# Recognizing the Helical Face of Citrate Lyase Holo-[Acyl-Carrier Protein] Synthase

The target is citrate lyase holo-[acyl-carrier protein] synthase from *Hathewaya histolytica*, and the binder is a small helical protein of 90 residues.

Target sequence: MWRRLSLVIPHIRIMYSAEDVLNAREYRVSFQEDLIEEYKETLVVMRVNYPGIEKDNRLTRDIIGIMKEEVYKIFQADILFSKEDFTAEGPLVFWVIKGDSLKIKKTTVDIEETHILGRTLDIDVYNALGNSLSRSDIGYDKRVCFLCNEYAHLCVRSKKHNIKSIIDFIENRYEKYINMEKVHDDK

Starting design: QKKDKEFIVNFFNLFMNSRSFRKVKKKKKGSIDDIKKVDKYYKKLEELADTGDDDDVYDVALDLLDALFDLYFDDDADLSEVEDLNFFIQ

A model of the two together, with the target as the first chain:
Amino acid sequence: MWRRLSLVIPHIRIMYSAEDVLNAREYRVSFQEDLIEEYKETLVVMRVNYPGIEKDNRLTRDIIGIMKEEVYKIFQADILFSKEDFTAEGPLVFWVIKGDSLKIKKTTVDIEETHILGRTLDIDVYNALGNSLSRSDIGYDKRVCFLCNEYAHLCVRSKKHNIKSIIDFIENRYEKYINMEKVHDDK
Amino acid sequence: QKKDKEFIVNFFNLFMNSRSFRKVKKKKKGSIDDIKKVDKYYKKLEELADTGDDDDVYDVALDLLDALFDLYFDDDADLSEVEDLNFFIQ
Repeated sequence: MWRRLSLVIPHIRIMYSAEDVLNAREYRVSFQEDLIEEYKETLVVMRVNYPGIEKDNRLTRDIIGIMKEEVYKIFQADILFSKEDFTAEGPLVFWVIKGDSLKIKKTTVDIEETHILGRTLDIDVYNALGNSLSRSDIGYDKRVCFLCNEYAHLCVRSKKHNIKSIIDFIENRYEKYINMEKVHDDK
Repeated sequence: QKKDKEFIVNFFNLFMNSRSFRKVKKKKKGSIDDIKKVDKYYKKLEELADTGDDDDVYDVALDLLDALFDLYFDDDADLSEVEDLNFFIQ
């Protein structure tokens, strides 16, 4: 029993396996189904699209913290539920949001495409029936890779970019954001 | 580092029997040929778990992964889930 209690102490660094990522996903999907059943409203789930095992780290936590506030500003009074989690899938934010699911999807795609940190995110939207919404549901083309002009699906499938290049992109976007904040504050 | 047979078989058993994957199959019922291809390669993976070596299992795992990418191709909402499979297997 002592070993299991030590695993929930927040100061202990937990090293995750590939199986831990799959199990965290199973828990998340079950939790998402519970939220849909309880609220019967649009569910939005946000995470950093970080490759590999070590998804919960300082960089991903900083990015989620910044973007959590940006999403909050947009939806404010329409938010019925909000929760931030830290699991083998990395930092996650859940929102239940009152409103038209397709309109919410358009807004989240706009965030992903236009915010400097948005390209590092994966924002999933589920309607009140629990069905995930795709870009094609709102008449948009498929997601494009943030490192090249290929569709993200094809780029990942072919392993066109190594893990270091992907992490470097995310780090560079974070540094650009921080530098933009410094310039804005100085003006 | 190339994964051994035991890891690959155990990993895909977890994935293919997961709630999240079952929801994708349900959503993709109209993609009959894509589902058949995924089921075909998963069945072959299960057979090779008993009879094949690490290389045999790895080759079929790549075919299964490729079939999973075909199944997910038109739905970007679930793409991130198969992206992790690609990293963990290859």

Structures and binding outcomes alike are computed here; none has been measured.

## Helix 1 and the loop that follows it

The first variant carries two edits in the binder, phenylalanine 11 to asparagine and leucine 85 to tyrosine. Phe11, in helix 1, lies against the target's Ala18 and Leu22, while Leu85, in helix 5, has no steady contact with the target. Predicted affinity decreases sharply, and the starting design remains the incumbent. The model finds no reliable placement for the variant, so its new contacts cannot be read. Polar asparagine is probably a poor match for Leu22, though the tyrosine edit may share the blame.

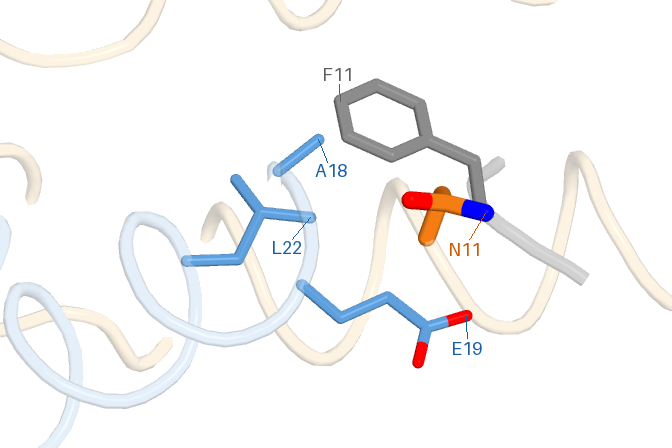
Phenylalanine 11 to asparagine, laid onto the earlier design's pose near the target's Ala18, Glu19 and Leu22, with the old side chain gray, the new one orange and the target's residues blue. Each close-up shows one of several predicted models, with close polar atoms joined by dashes; the text follows the consensus of the predictions, so the two can differ.

The next variant combines phenylalanine 15 to tryptophan with serine 18 to aspartate. Phe15 rests on the target's Leu22 from helix 1. Ser18, in the loop after that helix, touches the target's Glu26 and hydrogen-bonds to it. Predicted affinity again decreases sharply, and the incumbent stays. No trustworthy placement emerges. Aspartate brings a negative charge towards Glu26, so repulsion is a likely contributor, but the larger ring at 15 cannot be ruled out.

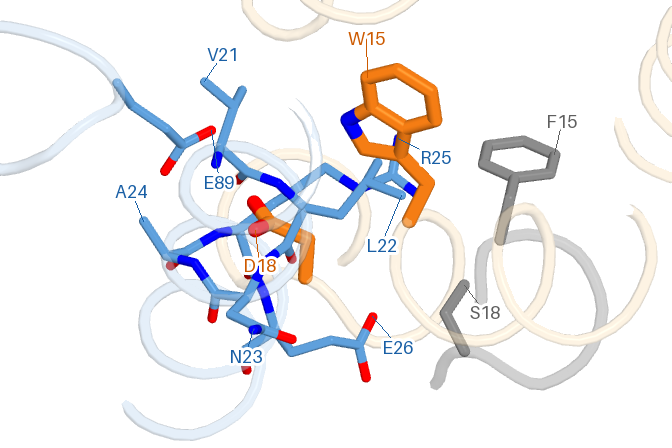
Serine 18 to aspartate and phenylalanine 15 to tryptophan, laid onto the earlier design's pose, with the target's Leu22, Arg25 and Glu26 among the residues drawn.

Another variant pairs serine 18 to tyrosine with aspartate 74 to glutamate. Ser18 has the Glu26 contacts just described; Asp74, in the loop between helices 4 and 5, makes no steady contact. The result is a large decrease in predicted affinity, and the incumbent is kept. The binding pose is too uncertain to interpret. Tyrosine is much bulkier than serine and may not fit beside Glu26.

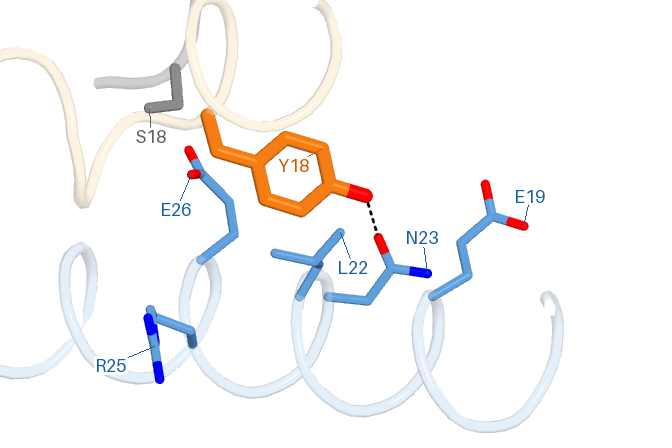
Serine 18 to tyrosine near the target's Leu22, Arg25 and Glu26.

Positions 15 and 18 are next edited together: phenylalanine 15 to glutamine and serine 18 to tryptophan. The residues replaced are those that meet the target's Leu22 and Glu26. Predicted affinity falls steeply, leaving the incumbent in place. Once more the model commits to no placement. Glutamine is less suited than phenylalanine to greasy Leu22, and tryptophan is far larger than serine; either change, or both, could be responsible.

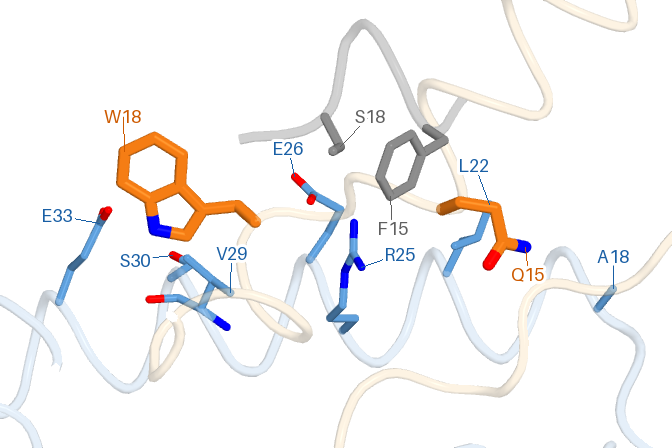
Serine 18 to tryptophan and phenylalanine 15 to glutamine, laid onto the earlier design's pose near the target's Leu22, Glu26 and Val29.

Position 11 returns in a variant with phenylalanine 11 to valine and aspartate 74 to glycine. Phe11 still covers the target's Ala18 and Leu22, and Asp74 still lacks a steady partner. Predicted affinity decreases sharply; the incumbent is unchanged. The new pose is unreliable. Valine is greasy but small, so it may cover less of this patch, while glycine could loosen the loop. The pair does not separate these effects.

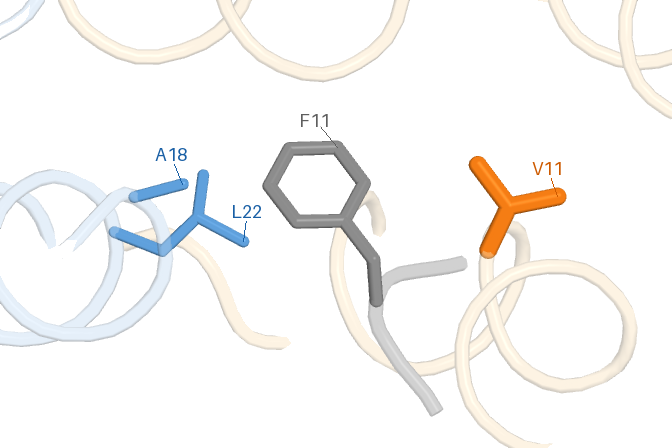
Phenylalanine 11 to valine, laid onto the earlier design's pose near the target's Ala18 and Leu22.

## Helix 5 and the loop after helix 1

Here the edits are serine 80 to proline and phenylalanine 88 to aspartate, both in helix 5. Ser80 hydrogen-bonds to the target's Arg47, and Phe88 sits against the target's Ala18, Val21 and Ile53. Predicted affinity drops by a large margin, and the incumbent stands. No dependable contacts replace the old ones. A charged aspartate is likely to be unwelcome in Phe88's greasy surroundings, although proline may also disturb the helix.

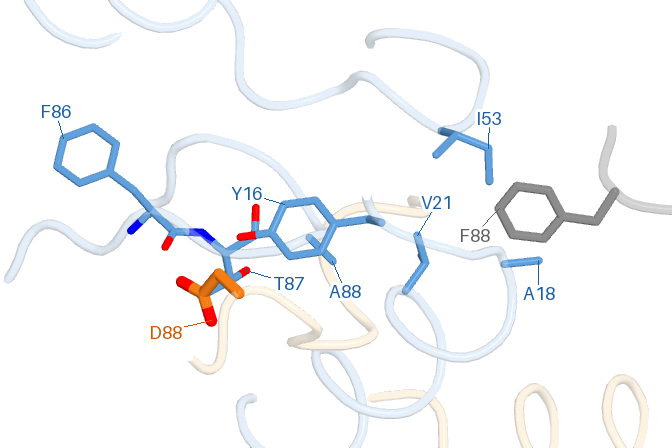
Phenylalanine 88 to aspartate, laid onto the earlier design's pose, with the target's Ala18, Val21 and Ile53 among the residues drawn.

The following variant has serine 18 to phenylalanine and aspartate 75 to glutamate. Ser18 bonds to the target's Glu26, whereas Asp75 only grazes the target's Ser134. The outcome is a steep decrease in predicted affinity, with no change of incumbent. The model offers no secure pose. Phenylalanine is bulky and cannot replace serine's side-chain hydrogen bond, which may explain much of the loss.

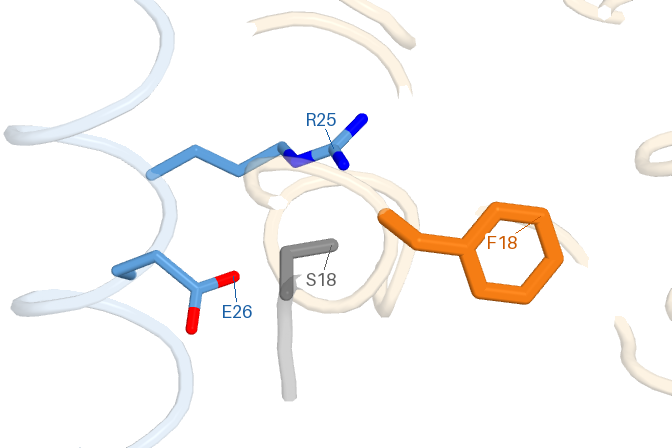
Serine 18 to phenylalanine, laid onto the earlier design's pose near the target's Arg25 and Glu26.

## Helices 1 and 2 along the target's helix

Leucine 14 to methionine is joined by lysine 23 to methionine. Leu14 touches the target's Glu19; Lys23, in helix 2, contacts Val29 and forms a salt bridge with Glu33, both on the target. Predicted affinity is essentially unchanged, so the incumbent stays. Met14 now reaches the target's Leu22 as well as Glu19, but Met23 merely brushes Val29 and Glu33. The added greasy contact may offset the lost salt bridge.

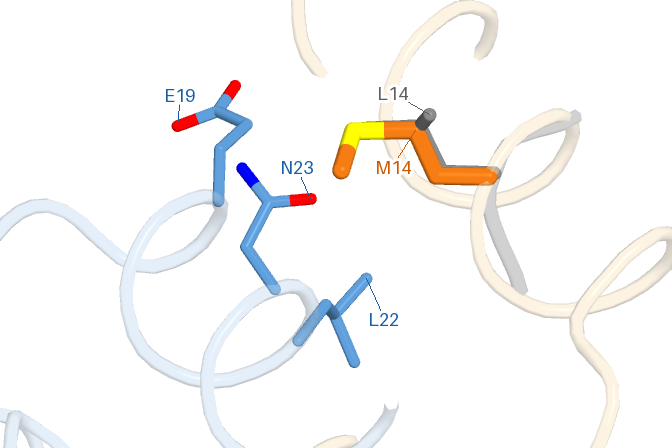
Leucine 14 to methionine near the target's Glu19, Leu22 and Asn23.

In the next variant, phenylalanine 15 becomes methionine and lysine 27 becomes leucine. Phe15 covers the target's Leu22, and Lys27 hydrogen-bonds to the target's Ser132. Predicted affinity decreases, though less drastically than in the variants without a reliable pose, and the incumbent is retained. Met15 barely meets Leu22, while Leu27 finds no steady partner. Lost contact at both positions probably contributes, in proportions the pair cannot reveal.

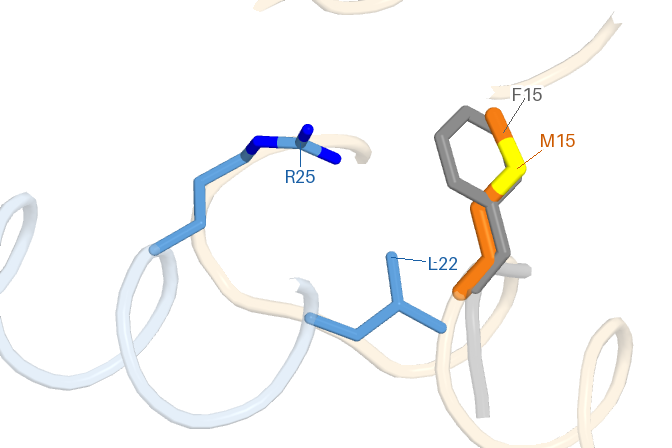
Phenylalanine 15 to methionine near the target's Leu22 and Arg25.

## Helices 2 and 4, and the loop before helix 5

Aspartate 74 to tryptophan now accompanies leucine 79 to arginine. Asp74 has no steady contact, and Leu79 lies against the target's Ala152 and His153. Predicted affinity holds level, and the incumbent does not change. Trp74 gains contact with the target's Lys142, but Arg79 sits near the target's Arg143, a residue of like charge. The new contact may compensate for that repulsion.

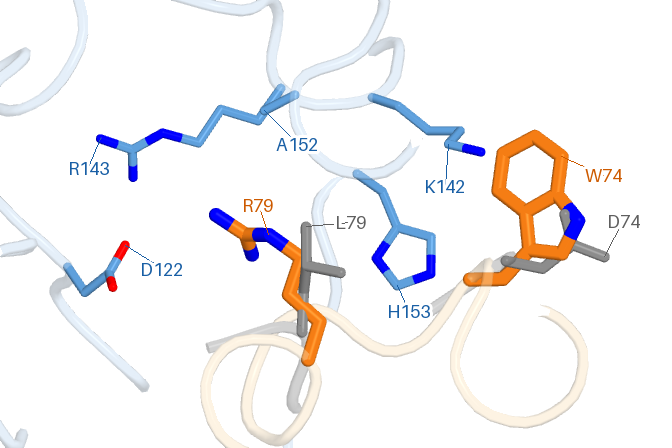
Leucine 79 to arginine and aspartate 74 to tryptophan, with the target's Lys142, Arg143 and His153 among the residues drawn.

The next pair is arginine 19 to asparagine and aspartate 76 to glutamate. Through its backbone, Arg19 hydrogen-bonds to the target's Glu26; its side chain touches Val29 and forms a salt bridge with Glu33. Asp76 touches the target's Ser134. The prediction shows no meaningful change in affinity, and the incumbent remains. Asn19 keeps only the backbone bond, while Glu76 gains a salt bridge with the target's Lys105 and contact with Arg135. One charge pair gained for one lost could explain the balance.

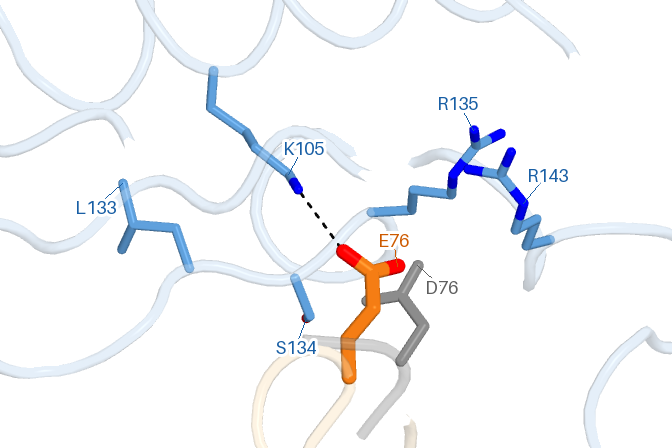
Aspartate 76 to glutamate near the target's Lys105, Ser134 and Arg135.

A different edit at position 19, arginine to lysine, comes with phenylalanine 73 to glutamate. Arg19 has the contacts just listed, and Phe73, in helix 4, lies against the target's Lys142 and His153. Predicted affinity increases, so both edits are carried forward in a new incumbent. Lys19 keeps every former contact and adds a hydrogen bond to the target's Ser30. Glu73 only grazes Lys142, though its negative charge suits that neighbor. Both changes may help; the pair does not apportion the gain.

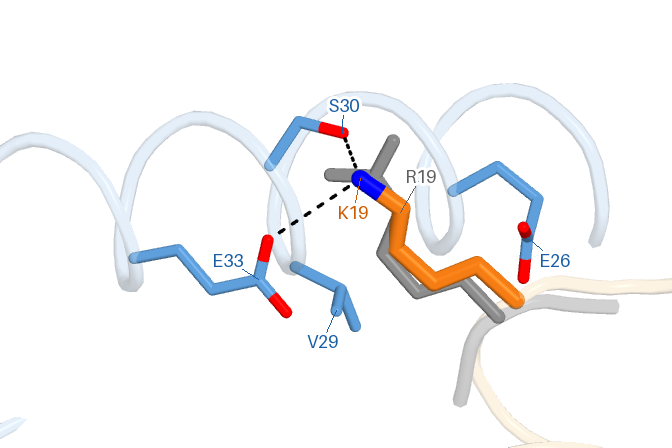
Arginine 19 to lysine near the target's Glu26, Val29, Ser30 and Glu33.

## Helix 1 and the loop before helix 5

Built on the new incumbent, this variant has leucine 14 to lysine and aspartate 76 to glutamate. Leu14 touches the target's Glu19; Asp76 touches Ser134, and its side chain hydrogen-bonds to the backbone of the target's Arg135. Predicted affinity stays about the same, and the incumbent is kept. Lys14 gains a salt bridge with Glu19, a hydrogen bond to Asn23 and contact with Leu22. Glu76 keeps its earlier contacts and adds a salt bridge with Lys105. These richer contacts do not explain the absence of a gain.

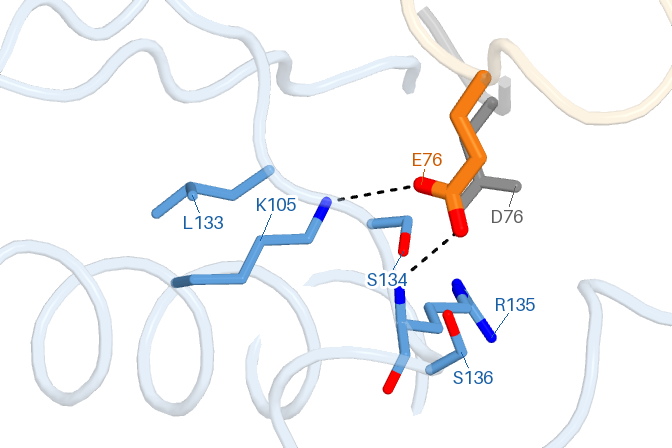
Aspartate 76 to glutamate near the target's Lys105, Ser134 and Arg135, in the variant that also edits leucine 14.

## Helices 4 and 5 across the target's second helical patch

Two larger aromatic residues enter with phenylalanine 69 to tryptophan and leucine 79 to tyrosine. Phe69 touches the target's Arg157, and Leu79 its His153. Predicted affinity does not move appreciably, leaving the incumbent as it was. Trp69 spreads over His153, Val156 and Arg157, while Tyr79 keeps His153 and hydrogen-bonds to Lys142. Elsewhere, the binder's Phe87 loses the target's Ile163. The contacts do not clearly account for the level result.

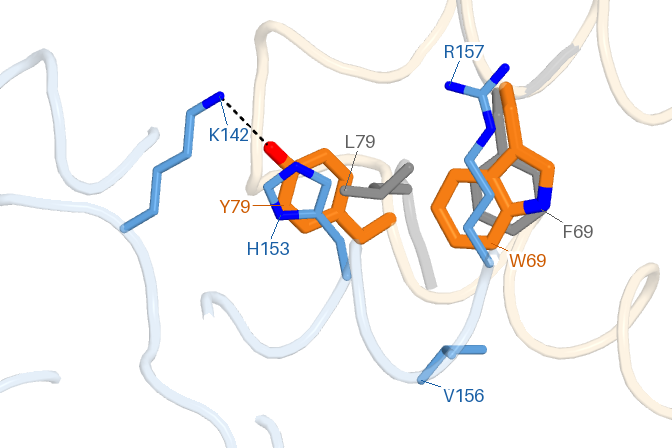
Phenylalanine 69 to tryptophan and leucine 79 to tyrosine near the target's Lys142, His153, Val156 and Arg157.

Helix 5 is edited again with glutamate 83 to methionine and aspartate 84 to asparagine. Glu83 touches the target's Val156, and Asp84 forms salt bridges with the target's Arg25 and Lys55. Predicted affinity is nearly identical, and the incumbent stays. Met83 reaches Ala152, His153 and Val156, but uncharged Asn84 makes only glancing contacts. The wider greasy contact may make up for the missing charge pairs.

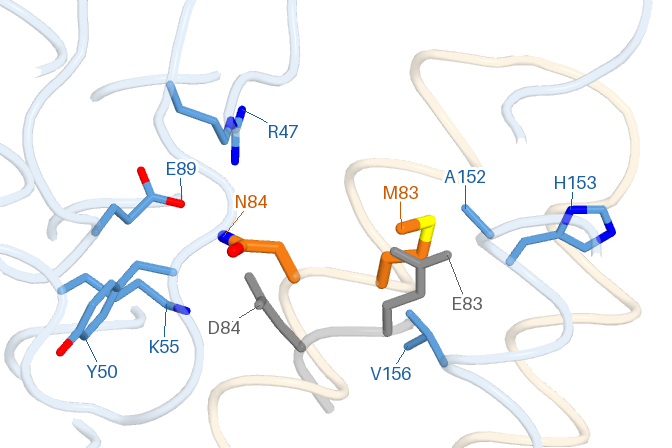
Glutamate 83 to methionine and aspartate 84 to asparagine, with the target's Lys55, His153 and Val156 among the residues drawn.

## Helices 1 and 2, and the loop before helix 5

Tyrosine now replaces both phenylalanine 11 and lysine 23. Phe11 covers the target's Ala18 and Leu22, and Lys23 forms a salt bridge with Glu33. Predicted affinity is again flat, and the incumbent holds. Tyr11 keeps its greasy contacts and hydrogen-bonds to the backbone of Ala18; Tyr23 exchanges the salt bridge for a hydrogen bond to Glu33 and contact with Val29. Tyrosine's mix of ring and polar group plausibly lets both positions keep their partners.

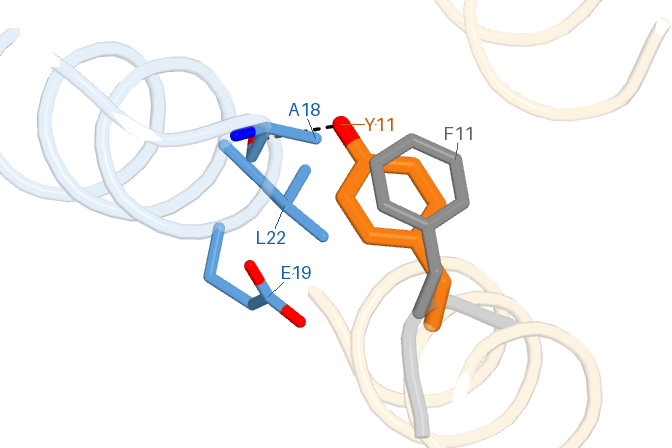
Phenylalanine 11 to tyrosine near the target's Ala18, Glu19 and Leu22.

The next variant has phenylalanine 11 to leucine and aspartate 76 to glutamate. Phe11 meets the target's Ala18 and Leu22; Asp76 touches Ser134 and bonds to the backbone of Arg135. Predicted affinity increases, and both edits are carried into a new incumbent. Leu11 retains both partners. Glu76 adds a salt bridge with Lys105, and the binder's Glu73 now pairs with the target's Lys142. Better charge pairing may contribute, but the same edit at 76 brought no gain in two other pairings, so it cannot take sole credit.

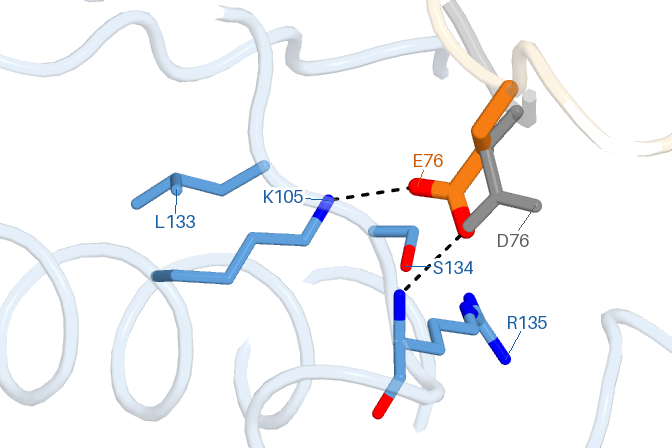
Aspartate 76 to glutamate near the target's Lys105, Ser134 and Arg135, in the variant that also edits phenylalanine 11.

## The complete interface

This last incumbent is the overall best, with a predicted affinity far above that of the starting design. It carries leucine 11, lysine 19, glutamate 73 and glutamate 76.

Best design: QKKDKEFIVNLFNLFMNSKSFRKVKKKKKGSIDDIKKVDKYYKKLEELADTGDDDDVYDVALDLLDALFDLYEDDEADLSEVEDLNFFIQ

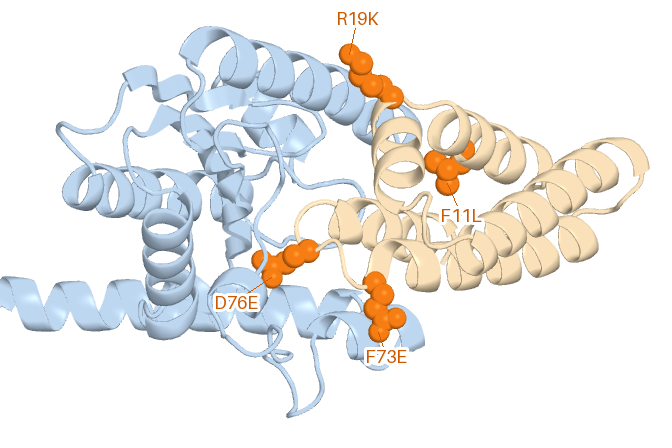
The whole final complex, with the target pale blue, the binder pale orange and the side chains that differ from the start shown as orange spheres.

## What this target wants from a binder

The predictions favor a greasy helix 1 against the target's Ala18 and Leu22. Position 11 appears to accept leucine or tyrosine, while asparagine and valine accompany large losses. Position 15 keeps phenylalanine; every replacement tried there comes with a decrease, always alongside another edit. In helix 5, Phe87 and Phe88 cover a greasy patch including Pro51, Ile53 and Ile163, where a charge is best avoided.

Near the target's Glu26, the predictions favor a small serine at position 18. Aspartate and three bulky aromatics all accompany steep losses there, though never as single edits. Lysine suits position 19, close to Glu33, and position 23 tolerates changes that coincide with other edits.

Negative side chains suit the target's basic residues: Asp66 and Asp70 face Arg157, Glu73 faces Lys142, and Glu76 faces Lys105. The benefit of glutamate 76 seems to depend on its companions. Positions 14, 69, 79 and 83 look more permissive, and extra contacts there bring no predicted gain. The safest course the predictions suggest is to protect the greasy core, keep position 18 small, and match charges around the rim.